An antibody Fv against a Clp R domain-containing protein

An arginine projects from a helix of the Clp R domain-containing protein of Planctomycetaceae, offering a binder a positive charge, hydrogen-bond donors and a long flank to pack against. Here the binder is an antibody Fv with a heavy chain (HC) and a light chain (LC). Nothing has been assayed, so all structures and effects on binding are a model's predictions.

Target: MPLARQVDVMFDQFTDSARQSMQVANREANHNGHQYIGNLHIFIAILDTDPAILDMPGIDLIQLRNTANEIVSTTPSSGIKQTFEHALALNKKYKTDAVDTPHLLLGMLTEPDESVRLLLDRANLDIEQLRMHLLQQLKNR

Starting design: VH: EVQLVESGGGLVQPGGSLRLSCAASGFTISKYYMHWVRQAPGKGLEWLGEIEPSKGRTDYADSVKGRFTISADTSKNTAYLQMNSLRAEDTAVYYCARMDKYGDIDGFDYWGQGTLVTVSS VL: DIQMTQSPSSLSASVGDRVTITCRASQDILFWLAWYQQKPGKAPKLLIYSANRLQSGVPSRFSGSGSGTDFTLTISSLQPEDFATYYCQQNKYLQLTFGQGTKVEIK

Predicted starting complex, target first:
Amino acid sequence: MPLARQVDVMFDQFTDSARQSMQVANREANHNGHQYIGNLHIFIAILDTDPAILDMPGIDLIQLRNTANEIVSTTPSSGIKQTFEHALALNKKYKTDAVDTPHLLLGMLTEPDESVRLLLDRANLDIEQLRMHLLQQLKNR
Amino acid sequence: EVQLVESGGGLVQPGGSLRLSCAASGFTISKYYMHWVRQAPGKGLEWLGEIEPSKGRTDYADSVKGRFTISADTSKNTAYLQMNSLRAEDTAVYYCARMDKYGDIDGFDYWGQGTLVTVSS
Amino acid sequence: DIQMTQSPSSLSASVGDRVTITCRASQDILFWLAWYQQKPGKAPKLLIYSANRLQSGVPSRFSGSGSGTDFTLTISSLQPEDFATYYCQQNKYLQLTFGQGTKVEIK
């Protein structure tokens, strides 16, 4: 199934903030000459639109954004379908009203593709610490 | 009140140059994408390019790439279109428009009134 | 580049008629499709964004539908102030592109 048709259905289940992030992600993809929206396009978009979600000890947001930008230009993403499936499952599991930016980030961390794994490695991020932080953000929202 | 006001249109000879301004009020252009769109007399709308003022990133239609330059001055809340090597087919009304970056409206929700550029000998 | 093809190029209709304008994209653009109304001597006005979302202040007789490559603008009961030229525009891919326009005239 093309991502386009799945995205149409899922956007009705997204918060305004998540939809904003997807619009920005699409623009990031265009500027990189990519005909797809990948996990790191979404990650960069969330850093632009909702950076506070990653305000935690040990994270330099400027350096993280620079690292993500370097990886997105050279490493394709194939995990976006899994990311959305996990985000929808998290919305159901935690009985939130809609998929929000914490759901999207947790989704890509649940089944990371190569681009996400490279980001975690180069930014020296502990995936379990990051997941725990994002779960708290999800519950606070 | 959100407002966009284009200025700088006029008569110019082929090969000449002209700089258009788009003064914005009621919002901060650094939080939006700013676009230029033209319309030749009796014709449809043609997108020319955009700028993301917060990043200085630009993109252009192939028809004007290399001849037109979009810029922004966030301190003056103004976007610009520098037009060089003008041709008769560049004769049109030139509009600026905005597109929401941080909201969910993914269309041009506000347009200027347009400014006429005539390229003729 | 993504070509946007509108049908029809023009139409004549009476006040009260249901009017349908179609827009076809040469590639899949998801839901990133906007509709604009333009009256002579005026700038375009946004009617519909994201294929089916009504812009604030636009009368509810206007509606949009479709996704992917095929989109429709519907005016459920045409009013005298609705004769204008209508444009679709895709916003999935840079360069952004407009349809060629549909002129709606009153009989």

Numbering runs sequentially along each chain, and binder residues are marked HC or LC. The arginine, target Arg27, initially lies against HC Tyr33 and LC Leu94, forms a salt bridge with HC Glu50 and hydrogen-bonds to LC Asn91.

The first variant combines LC L30Q and LC W32Y in CDR-L1. LC Leu30 only grazes target Val7, while LC Trp32 rests against target Asn26 and Ile37. The pair ranks far worse than the start. No reliable binding pose emerges, and the effects of the two substitutions cannot be separated here.

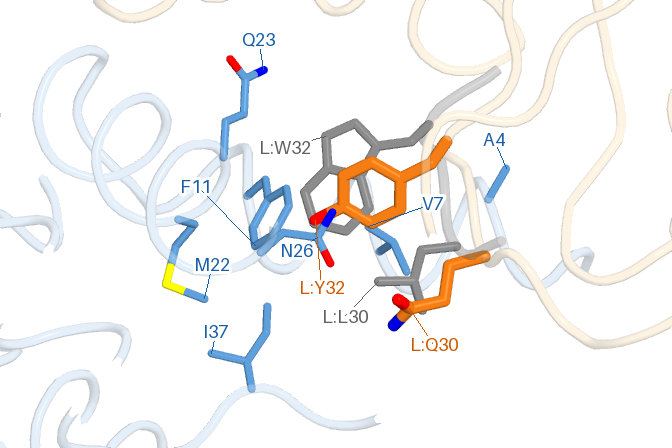
LC L30Q and W32Y, with old side chains gray and new ones orange, beside target Val7, Asn26 and Ile37 in blue. Dashes in these pictures mark polar contacts in a single prediction; the description keeps to bonds found in a majority of the models.

LC L30F alone puts an aromatic ring in place of the leucine near target Val7. It ranks far worse, and the complex cannot be modelled with confidence. The position may have tighter requirements of shape than its slight contact suggests.

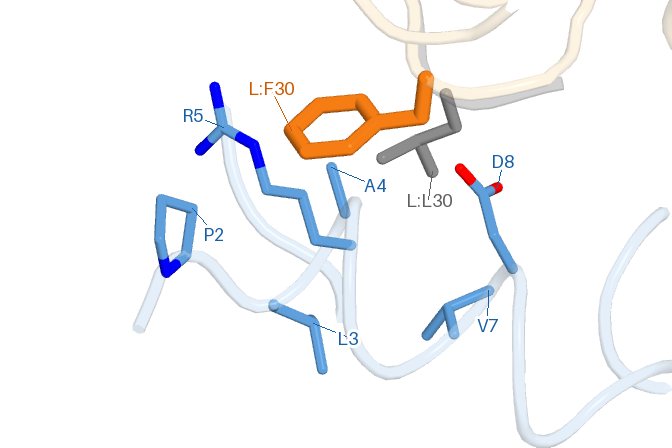
LC L30F, laid onto the earlier design's pose, near target Ala4, Val7 and Asp8.

HC Y33T replaces the CDR-H1 ring lying against target Arg27 with a short, branched side chain. This variant ranks far worse than the start. Its placement is uncertain, but threonine probably cannot supply the broad surface that tyrosine offers an arginine.

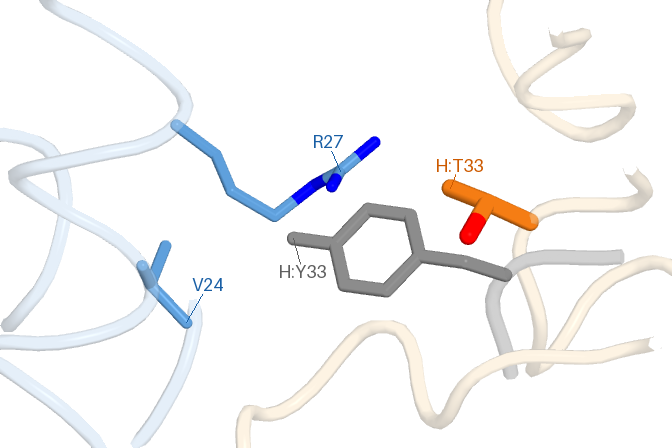
HC Y33T with target Val24 and Arg27.

The next variant pairs HC K31S, at a CDR-H1 lysine with no steady target contact, with LC L30F beside target Val7. The result ranks far worse, again without a dependable pose. Since LC L30F does this alone, little can be learned about the serine.

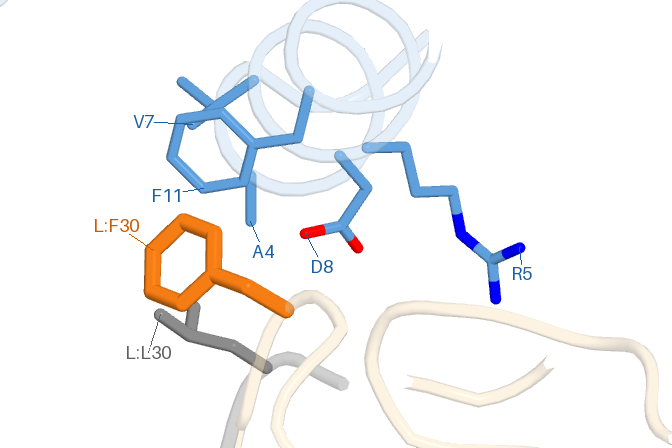
LC L30F near target Val7, Asp8 and Phe11.

In CDR-H3, HC D104N neutralizes an aspartate that sits close to target Asp16. The variant ranks better and becomes the best design so far. HC Asn104 touches that aspartate and hydrogen-bonds to it, while HC Tyr102 gains contact with target Asp48 and LC Leu30 settles against target Val7. The likely reason is that an amide of nearly the same shape replaces charge repulsion with a hydrogen-bond donor.

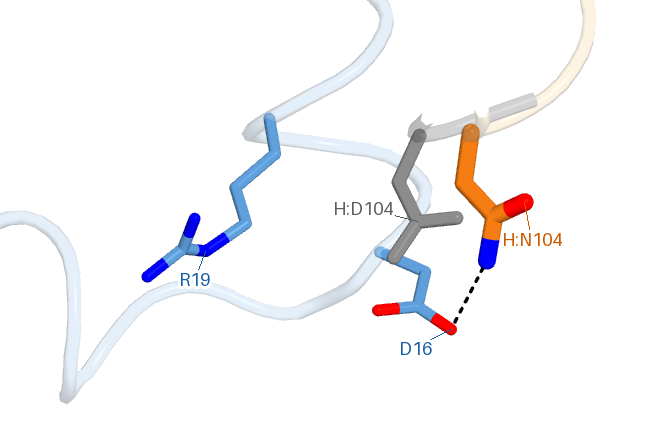
HC D104N with target Asp16 and Arg19.

On that background, HC D106N makes the same exchange at a CDR-H3 aspartate resting against target Gln23. The ranking is about the same, and the substitution is not kept. The asparagine adds a hydrogen bond to the glutamine, while LC Trp32 loses contact with target Ile37. With a neutral partner, there is presumably no repulsion to relieve.

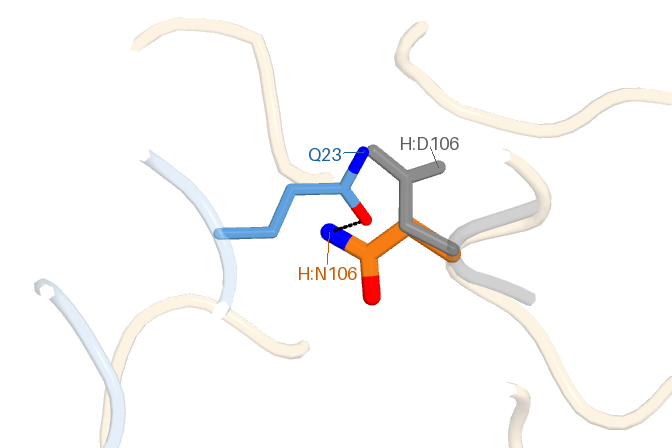
HC D106N with target Gln23.

LC W32Y, now alone, puts a smaller, hydroxyl-bearing ring where tryptophan covers target Met22, Gln23, Asn26 and Ile37. It ranks about level with the best design so far and is set aside. The tyrosine hydrogen-bonds to the backbone of target Met22 and retains the other packing. Gains elsewhere, including HC Tyr33 against target His31, may be offset by losses such as the salt bridges from HC Lys55 and HC Arg57 to target Glu28.

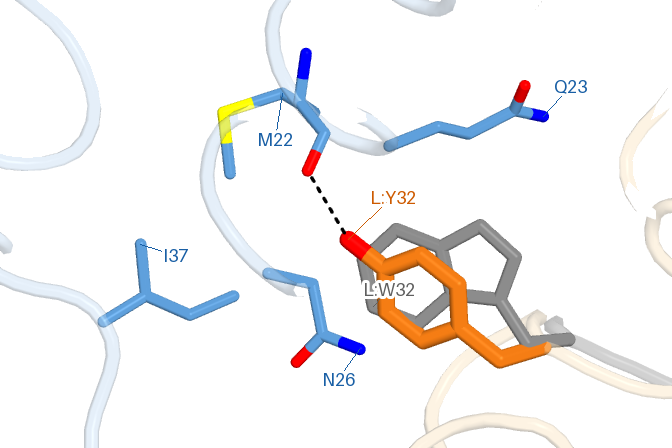
LC W32Y with target Met22, Gln23, Asn26 and Ile37.

LC W32F offers a plain phenyl ring to the same patch under the tryptophan. This ranks better and is carried forward with HC D104N. Phenylalanine keeps the tryptophan's partners, while LC Phe31 reaches target Met22, LC Asn52 hydrogen-bonds to target Asp12, and LC Asn91 gains a backbone hydrogen bond with target Asn26. The salt bridges to target Glu28 disappear, as does a backbone hydrogen bond between LC Leu94 and target Asn30. A smaller, wholly nonpolar side chain may let the light chain seat more closely.

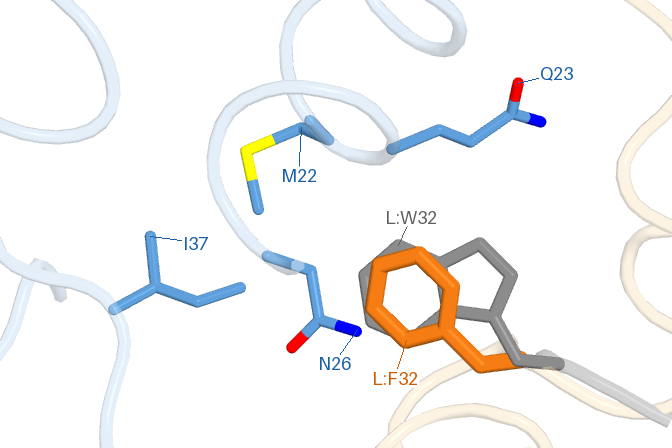
LC W32F with target Met22, Gln23, Asn26 and Ile37.

HC S54E adds a negative charge in CDR-H2, where serine has no lasting contact with the target. The ranking hardly moves, so serine stays. Glutamate finds no steady partner either, and probably faces solvent.

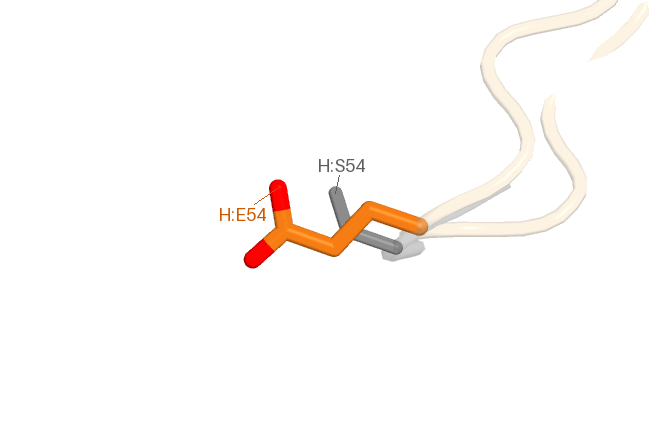
HC S54E, with no target residue near enough to be drawn.

HC Y102F and LC S50D come together. In CDR-H3, HC Tyr102 lies against target Val24 and Thr49 and makes a backbone hydrogen bond with target Gln20; in CDR-L2, LC Ser50 makes such a bond with target Arg19. The combination ranks worse. Phenylalanine keeps the backbone bond but loses the packing, and the aspartate bonds to target Gln23 instead of Arg19. Either the lost contacts or the added charge could be responsible.

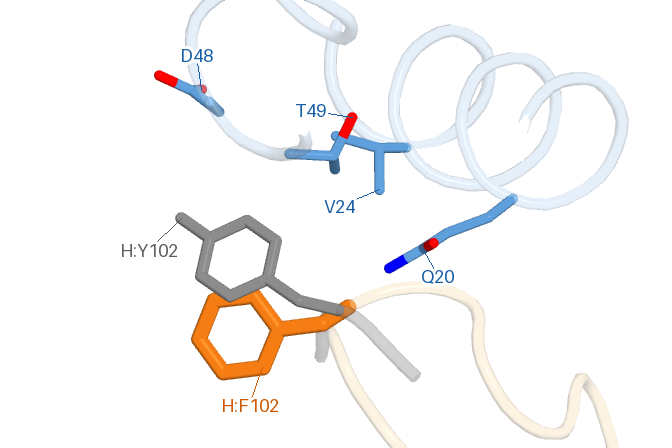
HC Y102F with target Gln20, Val24, Asp48 and Thr49.

LC K92Y changes a CDR-L3 lysine that touches target Asn26 and Ile37, bonding to Asn26 through its side chain and to target Asn26 and Asn30 through the backbone. The variant ranks far worse. Tyrosine preserves the packing and backbone bonds but loses the side-chain hydrogen bond, which suggests that lysine's flexible, charged tip matters here.

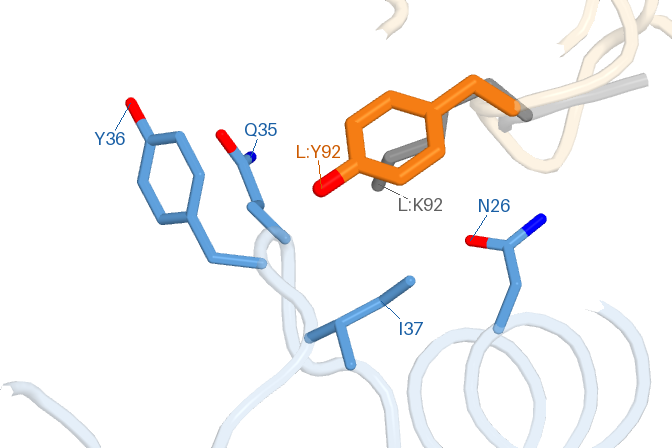
LC K92Y with target Asn26, Gln35, Tyr36 and Ile37.

HC Y102S removes the ring that covers target Val24 and Thr49. It ranks about the same as the best design so far and is not adopted. The backbone bond to target Gln20 survives, although the ring's packing is gone, along with the salt bridge between HC Glu50 and target Arg27. The ring appears to be dispensable.

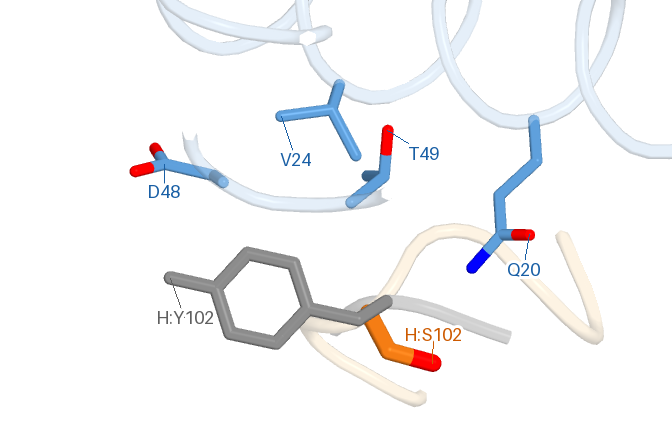
HC Y102S with target Gln20, Val24, Asp48 and Thr49.

In CDR-L3, LC L94Y enlarges a leucine that leans on target Asn30. This design ranks far worse. Yet tyrosine touches target Arg27, Asn30 and His31 and hydrogen-bonds to the histidine, and the salt bridges to target Glu28 return. These richer contacts do not explain the result.

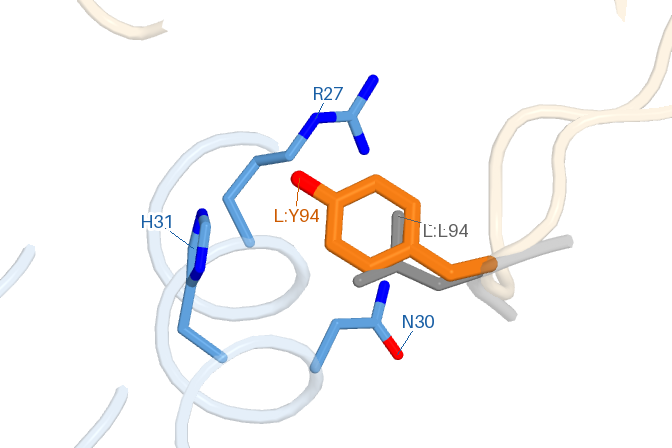
LC L94Y with target Arg27, Asn30 and His31.

LC R53Y replaces a CDR-L2 arginine that forms a salt bridge with target Asp16 while lying against the like-charged target Arg19. It ranks worse. Tyrosine still meets the target arginine but cannot form the salt bridge, so that attraction seems to outweigh the nearby repulsion.

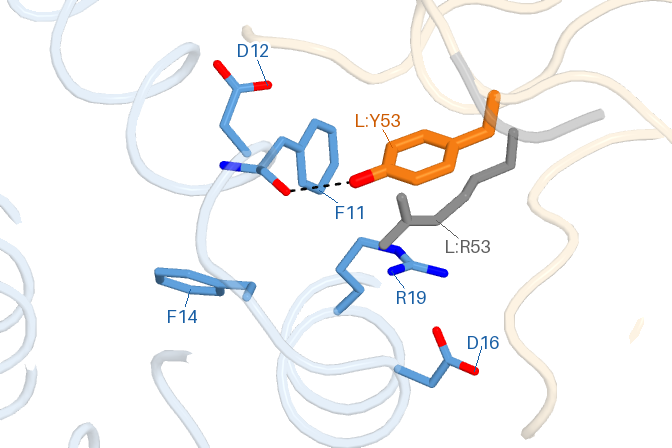
LC R53Y with target Asp12, Asp16 and Arg19.

Another variant joins HC Y102G, which strips away the side chain over target Val24 and Thr49, with LC N91L, at a CDR-L3 asparagine that has a backbone hydrogen bond with target Asn26. Together they rank better, and both are kept. Glycine retains the backbone bond to target Gln20, and leucine has backbone bonds with target Asn26 and Arg27. HC Asn104 also gains a hydrogen bond to target Gln20, and LC Leu30 meets target Phe11. A more flexible CDR-H3 or a better-seated CDR-L3 could account for the gain, but neither substitution is tested alone.

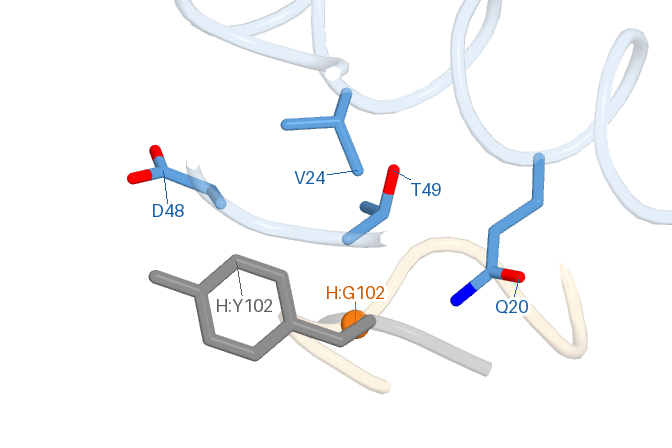
HC Y102G with target Gln20, Val24, Asp48 and Thr49.

HC D106Q puts a longer, neutral side chain in place of the aspartate against target Gln23. The ranking is essentially unchanged, and aspartate stays. Glutamine makes the same contact, suggesting, as asparagine does, that charge matters little here.

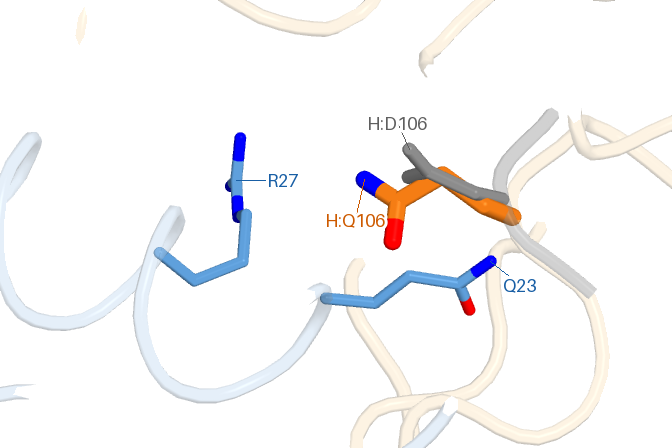
HC D106Q with target Gln23 and Arg27.

LC F32L exchanges the ring over target Met22, Gln23, Asn26 and Ile37 for an aliphatic side chain. The variant ranks about equally, and phenylalanine is retained. Leucine reaches only target Gln23 and Asn26, so moderate size and nonpolar character may count for more than aromaticity.

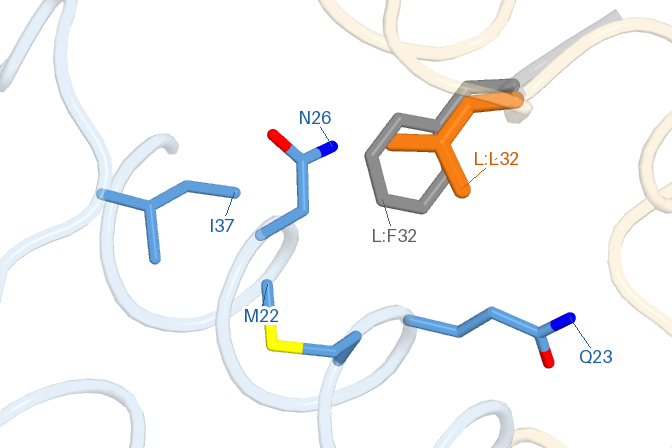
LC F32L with target Met22, Gln23, Asn26 and Ile37.

The best design overall carries HC Y102G, HC D104N, LC W32F and LC N91L. It ranks far better than the start, and its interface is predicted with confidence.

Final design: VH: EVQLVESGGGLVQPGGSLRLSCAASGFTISKYYMHWVRQAPGKGLEWLGEIEPSKGRTDYADSVKGRFTISADTSKNTAYLQMNSLRAEDTAVYYCARMDKGGNIDGFDYWGQGTLVTVSS VL: DIQMTQSPSSLSASVGDRVTITCRASQDILFFLAWYQQKPGKAPKLLIYSANRLQSGVPSRFSGSGSGTDFTLTISSLQPEDFATYYCQQLKYLQLTFGQGTKVEIK

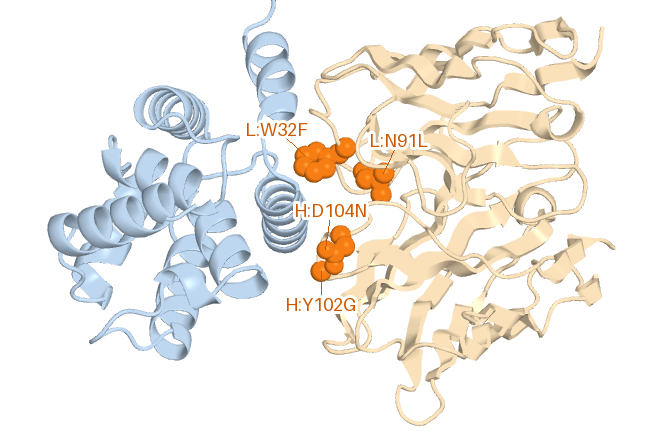
The final complex, with the target pale blue, the binder pale orange and the side chains that differ from the start as orange spheres.

The predictions favor a binder that follows the target's helical face from Asp16 to His31 with close packing and backbone hydrogen bonds. HC Tyr33 supplies a ring against target Arg27 and His31, and a medium-sized nonpolar residue at LC 32 covers target Gln23 and Asn26. LC Lys92 bonds to target Asn26 and Asn30. Near target Asp16, the preference is for a positive charge at LC 53 and a neutral amide, rather than an acid, at HC 104; that amide ends up bonded to target Gln20. Glycine at HC 102 and leucine at LC 91 are favored as a pair, both engaging the target through backbone bonds.

The predictions argue against replacing LC Leu30 or LC Leu94 with aromatic rings, shortening HC Tyr33 to threonine, or trading LC Lys92 or LC Arg53 for tyrosine. HC 54 and HC 106 tolerate the polar substitutions tried. On this surface, suitable size and charge appear to be better guides to predicted binding than added contact alone.